Designing a nanobody against a Spirosomataceae toxin

The target is a toxin from Spirosomataceae, or possibly one domain of it: MYELRVTQSAIQDITEILIYTLLEFGENQSKKYENQIDEHIRSIGINPFIGHSRIDIPKECLALPFGGHVLVYKIENSTIFILRVLNQRMDFLNLF

The starting design is a nanobody: QVQLQESGGGLVQAGGSLRLSCAASGTTSSLNAMGWYRQAPGKEREFVATIDRSGLRLYADSVKGRFTISRDNAKNTVYLQMNSLKPEDTAVYYCAVSKGGLLAIILGYVYWGQGTQVTVSS

The predicted pose of the binder on its target:
């Protein structure tokens, strides 16, 4: 069984996404997207190998896309580190 | 509605251990995630750890494997085992519970306990 850790950057990323969704699309859509994020984090915790490597992120990291965003995380031993939640359209090469 | 009773805080020397407990009572059938926050003097309240009803655990990176969260679903009780305590762990520790998943705890969409003081002397 894996345990999860979350960085402060990832918490900030999620907060900004949900604020944007609330302001642009309203409370119902923000809540639905919150549940979607929660479900994907939970899925990583159950099986962290559902993400995939990408040339534009560090080689120790995996990416799991959902909606218009990408969860970026890594695995060390039995611990999963949720590092960032980034907009799918961003240039990832300059973020890491 | 939901009442939270925290216990286990106190004064301990650096390197020591404490085990916090928080029992939820009242309308508890819809509770899912449970967890802990802390607030050091002069700082904002910060997320520490959360565990959902299935036992999946999530920690703030700042506690770096020194803390272990667990729960007893039959007792609606969440625990925080704190080992290798440092003076910077000195804070009021708050129980947090939610009808939502782990993310609800991280975002602070929670019922709050009243807090229990942990003081780590050097």
């Amino acid at each position: 069984m894996y345990e999860l850790r979350v960085t402060q950057s990832a918490i900030q990323d999620i907060t900004e996404i949900l604020i944007y969704t609330l302001l642009e699309f309203g409370e119902n859509q923000s809540k639905k997207y919150e549940n979607q994020i929660d479900e994907h984090i939970r899925s990583i915790g159950i099986n962290p190998f559902i993400g995939h490597s990408r040339i534009d992120i560090p080689k120790e990291c995996l990416a799991l896309p959902f909606g218009g965003h990408v969860l970026v995380y890594k695995i060390e031993n039995s611990t999963i580190f949720i590092l960032r939640v980034l907009n799918q359209r961003m240039d990832f090469l300059n973020l890491f | 509605q939901v009442q939270l009773q925290e216990s286990g805080g106190g004064l301990v020397q650096a390197g020591g251990s404490l085990r916090l407990s928080c029992a939820a009572s009242g309308t508890t059938s819809s509770l899912n995630a449970m967890g802990w926050y802390r607030q050091a003097p002069g700082k904002e309240r910060e997320f520490v750890a959360t565990i959902d009803r299935s036992g999946l655990r999530l920690y703030a990176d700042s506690v770096k494997g020194r803390f272990t969260i667990s729960r007893d679903n039959a007792k609606n009780t969440v625990y925080l085992q704190m080992n290798s305590l440092k003076p910077e762990d000195t804070a009021v520790y708050y129980c947090a519970v939610s009808k939502g998943g782990l993310l609800a705890i991280i975002l602070g969409y929670v019922y709050w306990g009243q807090g229990t003081q942990v003081t780590v002397s050097s």

Every structure and binding outcome here comes from computation, not measurement. Numbering is sequential along each chain, not by an antibody scheme. Residues belong to the binder unless marked as the target's.

The CDR2 region pairs backbone to backbone with the target strand carrying Leu4 and Val6, while Asp52 and Ser54 engage target Arg42. CDR3 lies against the target's helices, around Ile11, Ile14, Glu34 and Asp38.

1. Problem: This design changes aspartate 52 to glutamate, leucine 102 to phenylalanine and alanine 104 to leucine. The originals respectively salt-bridge target Arg42, hydrogen-bond target Asp38 through the backbone and graze target Glu34. Is it predicted to bind better? Solution: No, far worse. Glu52 keeps the bridge but nears target Asp38's like charge, and Phe102 trades its hydrogen bond for packing. Ile106, Leu107 and Tyr109 lose contacts, suggesting that added bulk displaces CDR3.

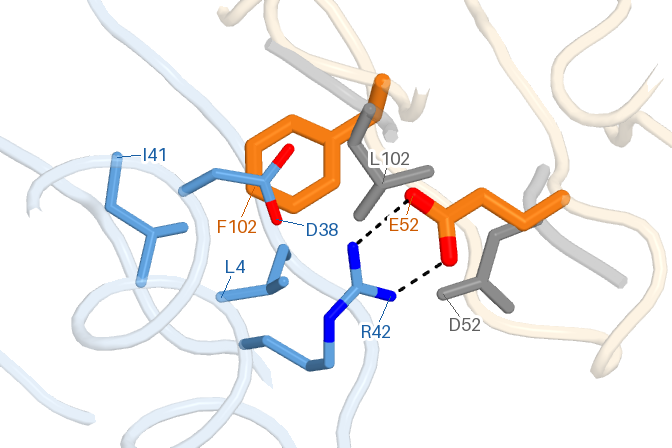
Positions 52 and 102 near target Asp38, Ile41 and Arg42, with old side chains gray, new ones orange and target residues blue. Only one of the repeated predictions is pictured each time, with dashes for its possible hydrogen bonds; the discussion ignores those that don't recur across predictions.

2. Problem: Are leucine 58 to serine, glycine 101 to leucine and leucine 102 to methionine a predicted improvement? Leu58 covers target Leu4 and Val6, while the others meet target Asp38. Solution: No, a large step backward. Leu101 reaches target Leu4, the binder shifts and Asp52's salt bridge breaks. Lost hydrophobic cover and added loop bulk may both contribute.

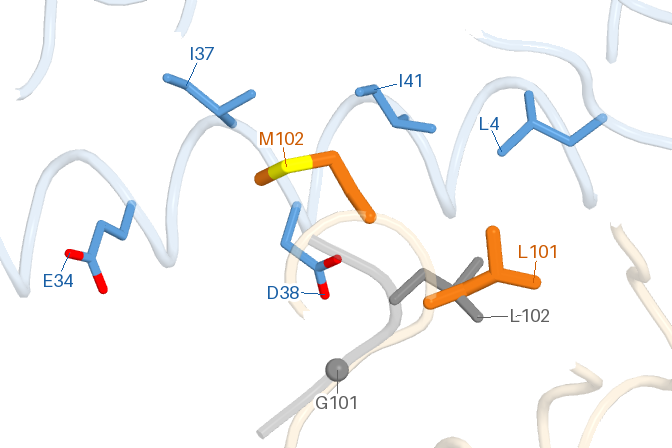
Leu101 and Met102 with target Leu4, Ile37, Asp38 and Ile41.

3. Problem: Leu103 touches target Ile14, Glu34, Ile37 and Asp38, also hydrogen-bonding the last through its backbone. What is the verdict on leucine 103 to phenylalanine? Solution: Unfavourable, with weaker predicted binding. The ring reaches target Ile41, but the hydrogen bond disappears, perhaps because phenylalanine is too large to seat the loop.

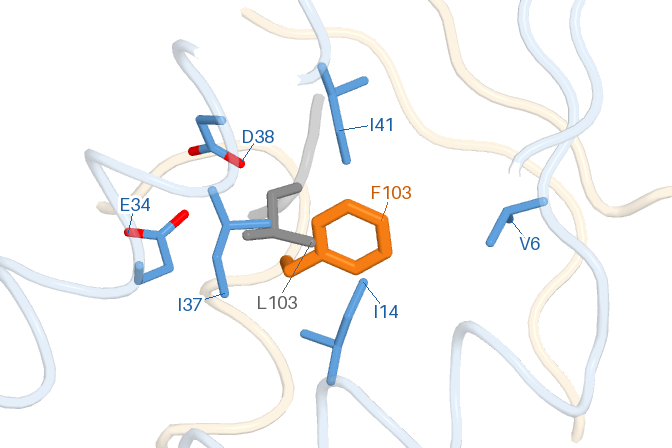
Phe103 among target Ile14, Ile37 and Ile41.

4. Problem: Ile106 rests against target Ile11. With isoleucine 106 to valine, is predicted binding stronger or weaker? Solution: Stronger, making this the running best. Val106 keeps that contact, and Leu58 gains one with target Arg5. The shorter side chain may let the binder settle closer.

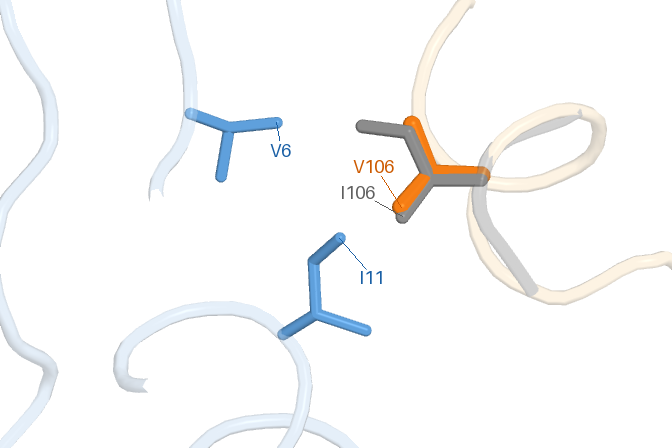
Val106 near target Val6 and Ile11.

5. Problem: Tyr109 leans on target Glu34. Could tyrosine 109 to arginine boost binding? Solution: No, predicted binding stays about level, so Tyr109 remains. Arginine adds a salt bridge to that glutamate, but the cost of shedding water may offset it.

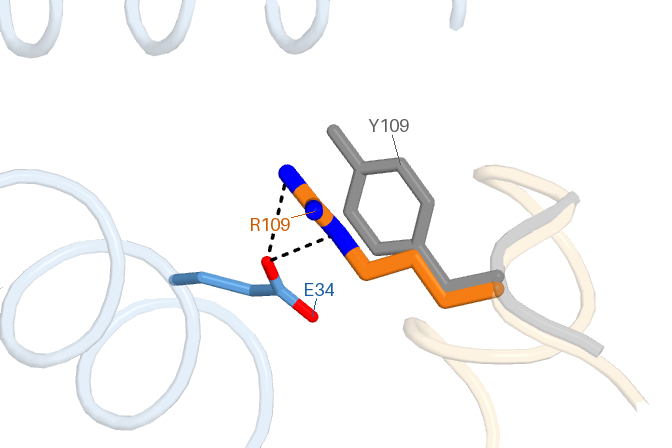
Arg109 beside target Glu34.

6. Problem: Evaluate serine 30 to glycine, leucine 56 to phenylalanine and leucine 103 to valine. Ser30 has no lasting contact, Leu56 touches target Leu4, Arg42 and Gly45, and Leu103 sits between the target's helices. Solution: Predicted affinity increases, and all three carry forward. Phe56 lies over target Arg42 and Gly45. Val103 leaves target Ile14 but keeps its hydrogen bond, and Leu107 gains target Thr15 and Leu18. A compact valine may seat CDR3 better, though no mutation is isolated.

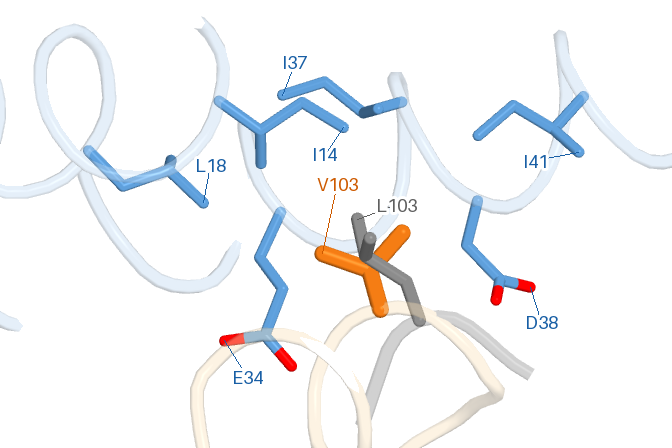
Val103 with target Ile14, Glu34, Ile37 and Asp38.

7. Problem: Do aspartate 52 to proline, serine 54 to aspartate and leucine 107 to glycine give a better predicted binder? The first two hold target Arg42, while Leu107 touches target Ile14, Thr15, Leu18 and Glu34. Solution: No, a worse one. Asp54 takes over the salt bridge, but Gly107 makes little contact and Val103 loses its hydrogen bond. The lost hydrophobic packing probably matters.

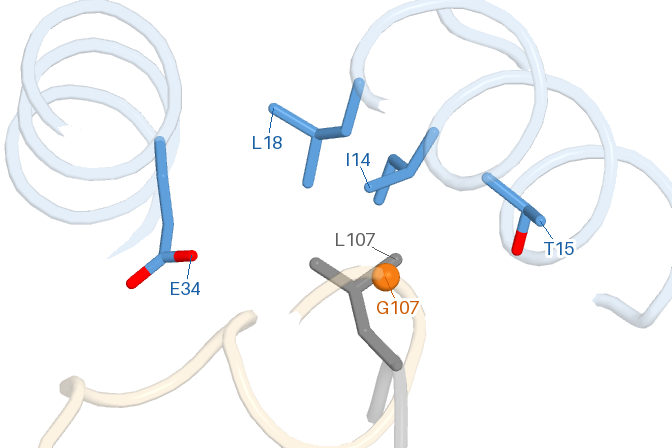
Gly107 facing target Ile14, Thr15 and Leu18.

8. Problem: Asp52 pairs with target Arg42, and Leu102's backbone with target Asp38. Do aspartate 52 to asparagine and leucine 102 to serine improve on the running best? Solution: No, predicted binding falls sharply. Ser102 keeps the backbone bond, but neutral Asn52 only brushes the arginine, so the missing charge is a likely cause.

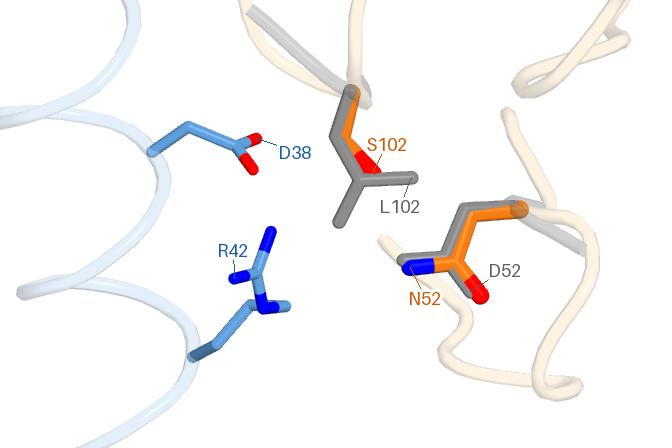
Asn52 and Ser102 with target Asp38 and Arg42.

9. Problem: What is the verdict on serine 54 to asparagine, leucine 58 to valine and alanine 104 to asparagine? Ser54 hydrogen-bonds target Arg42, Leu58 spans target Leu4 to Val6, and Ala104 grazes target Glu34. Solution: Strongly unfavourable for predicted binding. Asn104 hydrogen-bonds target Glu34, but Asn54 disengages and Val58 no longer reaches target Arg5. These losses apparently outweigh the gain.

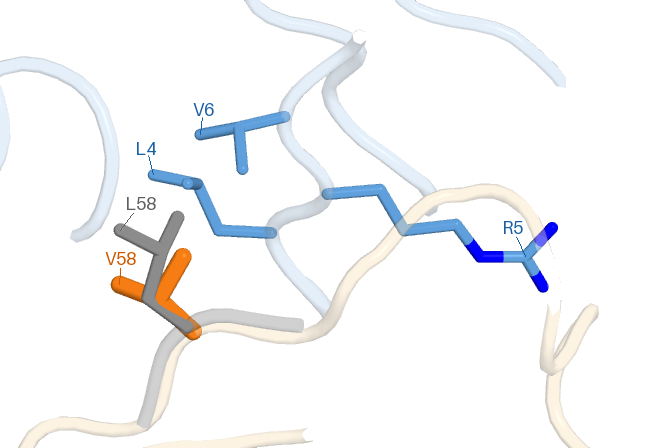
Val58 against target Leu4, Arg5 and Val6.

10. Problem: Phe56 covers target Arg42 and Gly45, while Tyr59 touches target Glu3. With phenylalanine 56 to tyrosine and tyrosine 59 to isoleucine, is predicted binding stronger or weaker? Solution: Much weaker. Tyr56 swaps target Gly45 for target Met1, and Ile59 keeps the strand pairing but loses target Glu3. Backbone bonds alone seem insufficient.

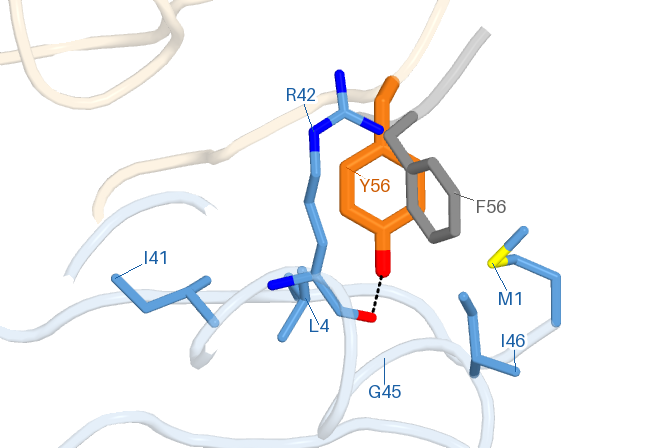
Tyr56 near target Met1, Arg42 and Gly45.

11. Problem: Tyr109 now only skims target Glu34. Could tyrosine 109 to arginine boost binding in this setting? Solution: No, predicted binding is about level. The salt bridge forms again, suggesting that this charge pair contributes little overall.

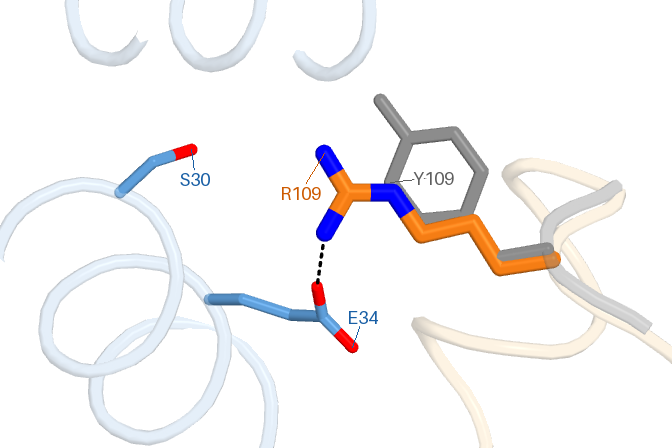
Arg109 with target Ser30 and Glu34.

12. Problem: Evaluate phenylalanine 56 to leucine, alanine 104 to leucine and leucine 107 to glutamine. Phe56 covers target Arg42 and Gly45, Ala104 grazes target Glu34, and Leu107 meets the patch around target Ile14. Solution: Predicted affinity drops steeply. Gln107 hydrogen-bonds target Ser30 instead, Leu104 finds no stable partner, and Val103 loses its packing as the binder moves. Polar glutamine probably suits that largely hydrophobic patch poorly.

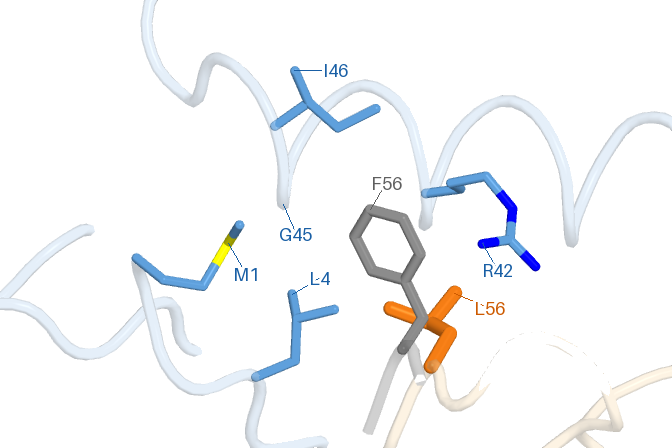
Leu56 near target Leu4, Arg42 and Gly45.

13. Problem: Val110 makes no lasting target contact. Is valine 110 to alanine predicted to bind better? Solution: No, comparably, so valine stays. Alanine also makes none, consistent with a position outside the interface.

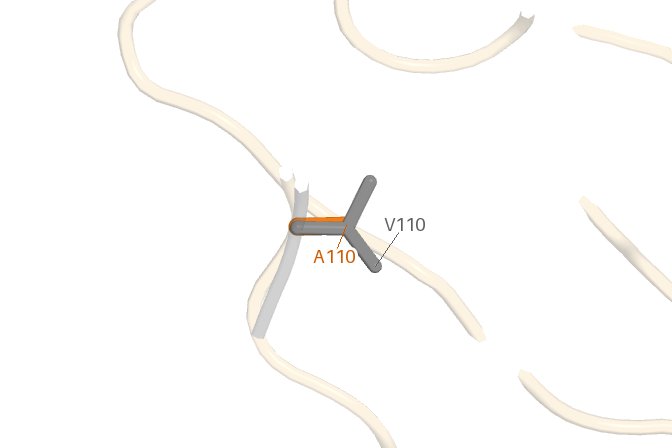
Ala110, with no target residue close enough to draw.

14. Problem: Tyr59 touches target Glu3, and Leu102's backbone bonds target Asp38. Are tyrosine 59 to leucine and leucine 102 to glutamine a predicted improvement? Solution: No, a major setback. Their backbone bonds survive, but the contact with target Glu3 goes, as does Asp61's salt bridge to target Arg5. Losing the ring may again matter, though Gln102 could share responsibility.

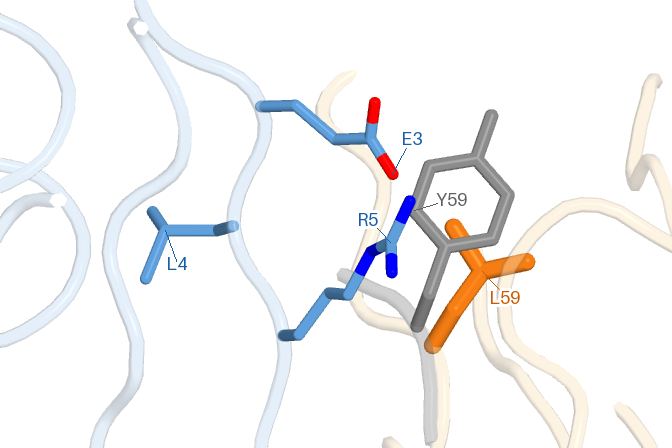
Leu59 alongside target Glu3, Leu4 and Arg5.

15. Problem: What is the verdict on aspartate 52 to glutamate with leucine 107 to isoleucine? Asp52 bridges target Arg42, and Leu107 touches target Ile14, Thr15, Leu18 and Glu34. Solution: Favourable: predicted binding improves, giving a new running best. Glu52 keeps the bridge despite nearby target Asp38, while Ile107 retains only target Ile14 and Thr15. The contacts do not explain the gain, but Glu52 alone seems unlikely to account for design 1's result.

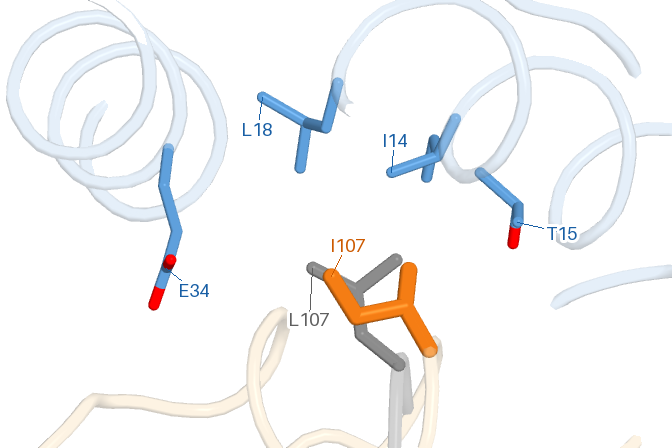
Ile107 with target Ile14, Thr15, Leu18 and Glu34.

16. Problem: Phe56 covers target Leu4, Arg42 and Gly45, while Gly101 and Ala104 skim the target helix bearing Glu34. With phenylalanine 56 to leucine, glycine 101 to leucine and alanine 104 to methionine, is predicted binding stronger or weaker? Solution: Far weaker. Leu101 and Met104 add packing and backbone bonds, but the binder shifts and Val103 loses target Glu34 and Ile37. The larger residues may crowd it out.

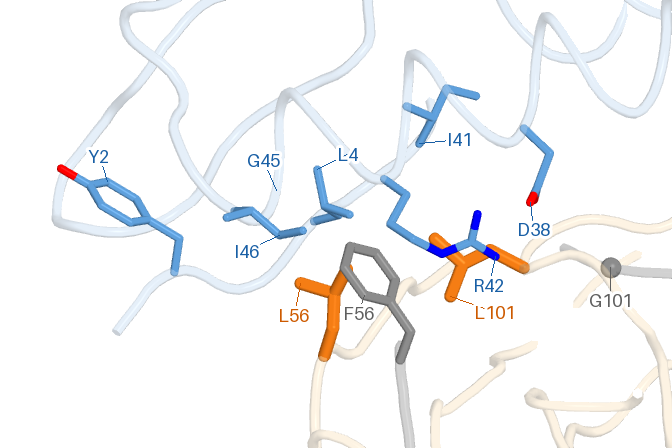
Leu56 and Leu101 near target Leu4, Asp38, Arg42 and Gly45.

Design 15 is the overall best, with a confidently modelled interface and far better predicted binding than the start. It carries Gly30, Glu52, Phe56, Val103, Val106 and Ile107.

Its sequence is: QVQLQESGGGLVQAGGSLRLSCAASGTTSGLNAMGWYRQAPGKEREFVATIERSGFRLYADSVKGRFTISRDNAKNTVYLQMNSLKPEDTAVYYCAVSKGGLVAIVIGYVYWGQGTQVTVSS

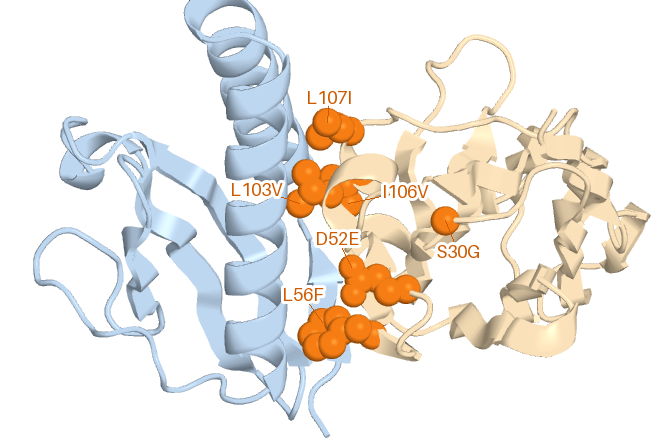
The final complex, with the target pale blue, the binder pale orange and changed side chains as orange spheres.

Along the target's strand, the predictions favor backbone pairing supported by Leu58 and Tyr59. Around target Arg42, they favor an acidic residue at 52, serine at 54 and phenylalanine at 56. Against the target's helices, they favor modest aliphatic side chains: Val103 by target Ile37, Val106 on target Ile11 and Ile107 on target Ile14 and Thr15, with the backbone at 102 and 103 bonded to target Asp38.

They argue against an aromatic at 103 and, less certainly because the mutations come in groups, against enlarging Gly101 or Ala104, replacing Leu102, neutralizing position 52 or putting glycine or glutamine at 107. Arginine at 109 and alanine at 110 bring no predicted benefit.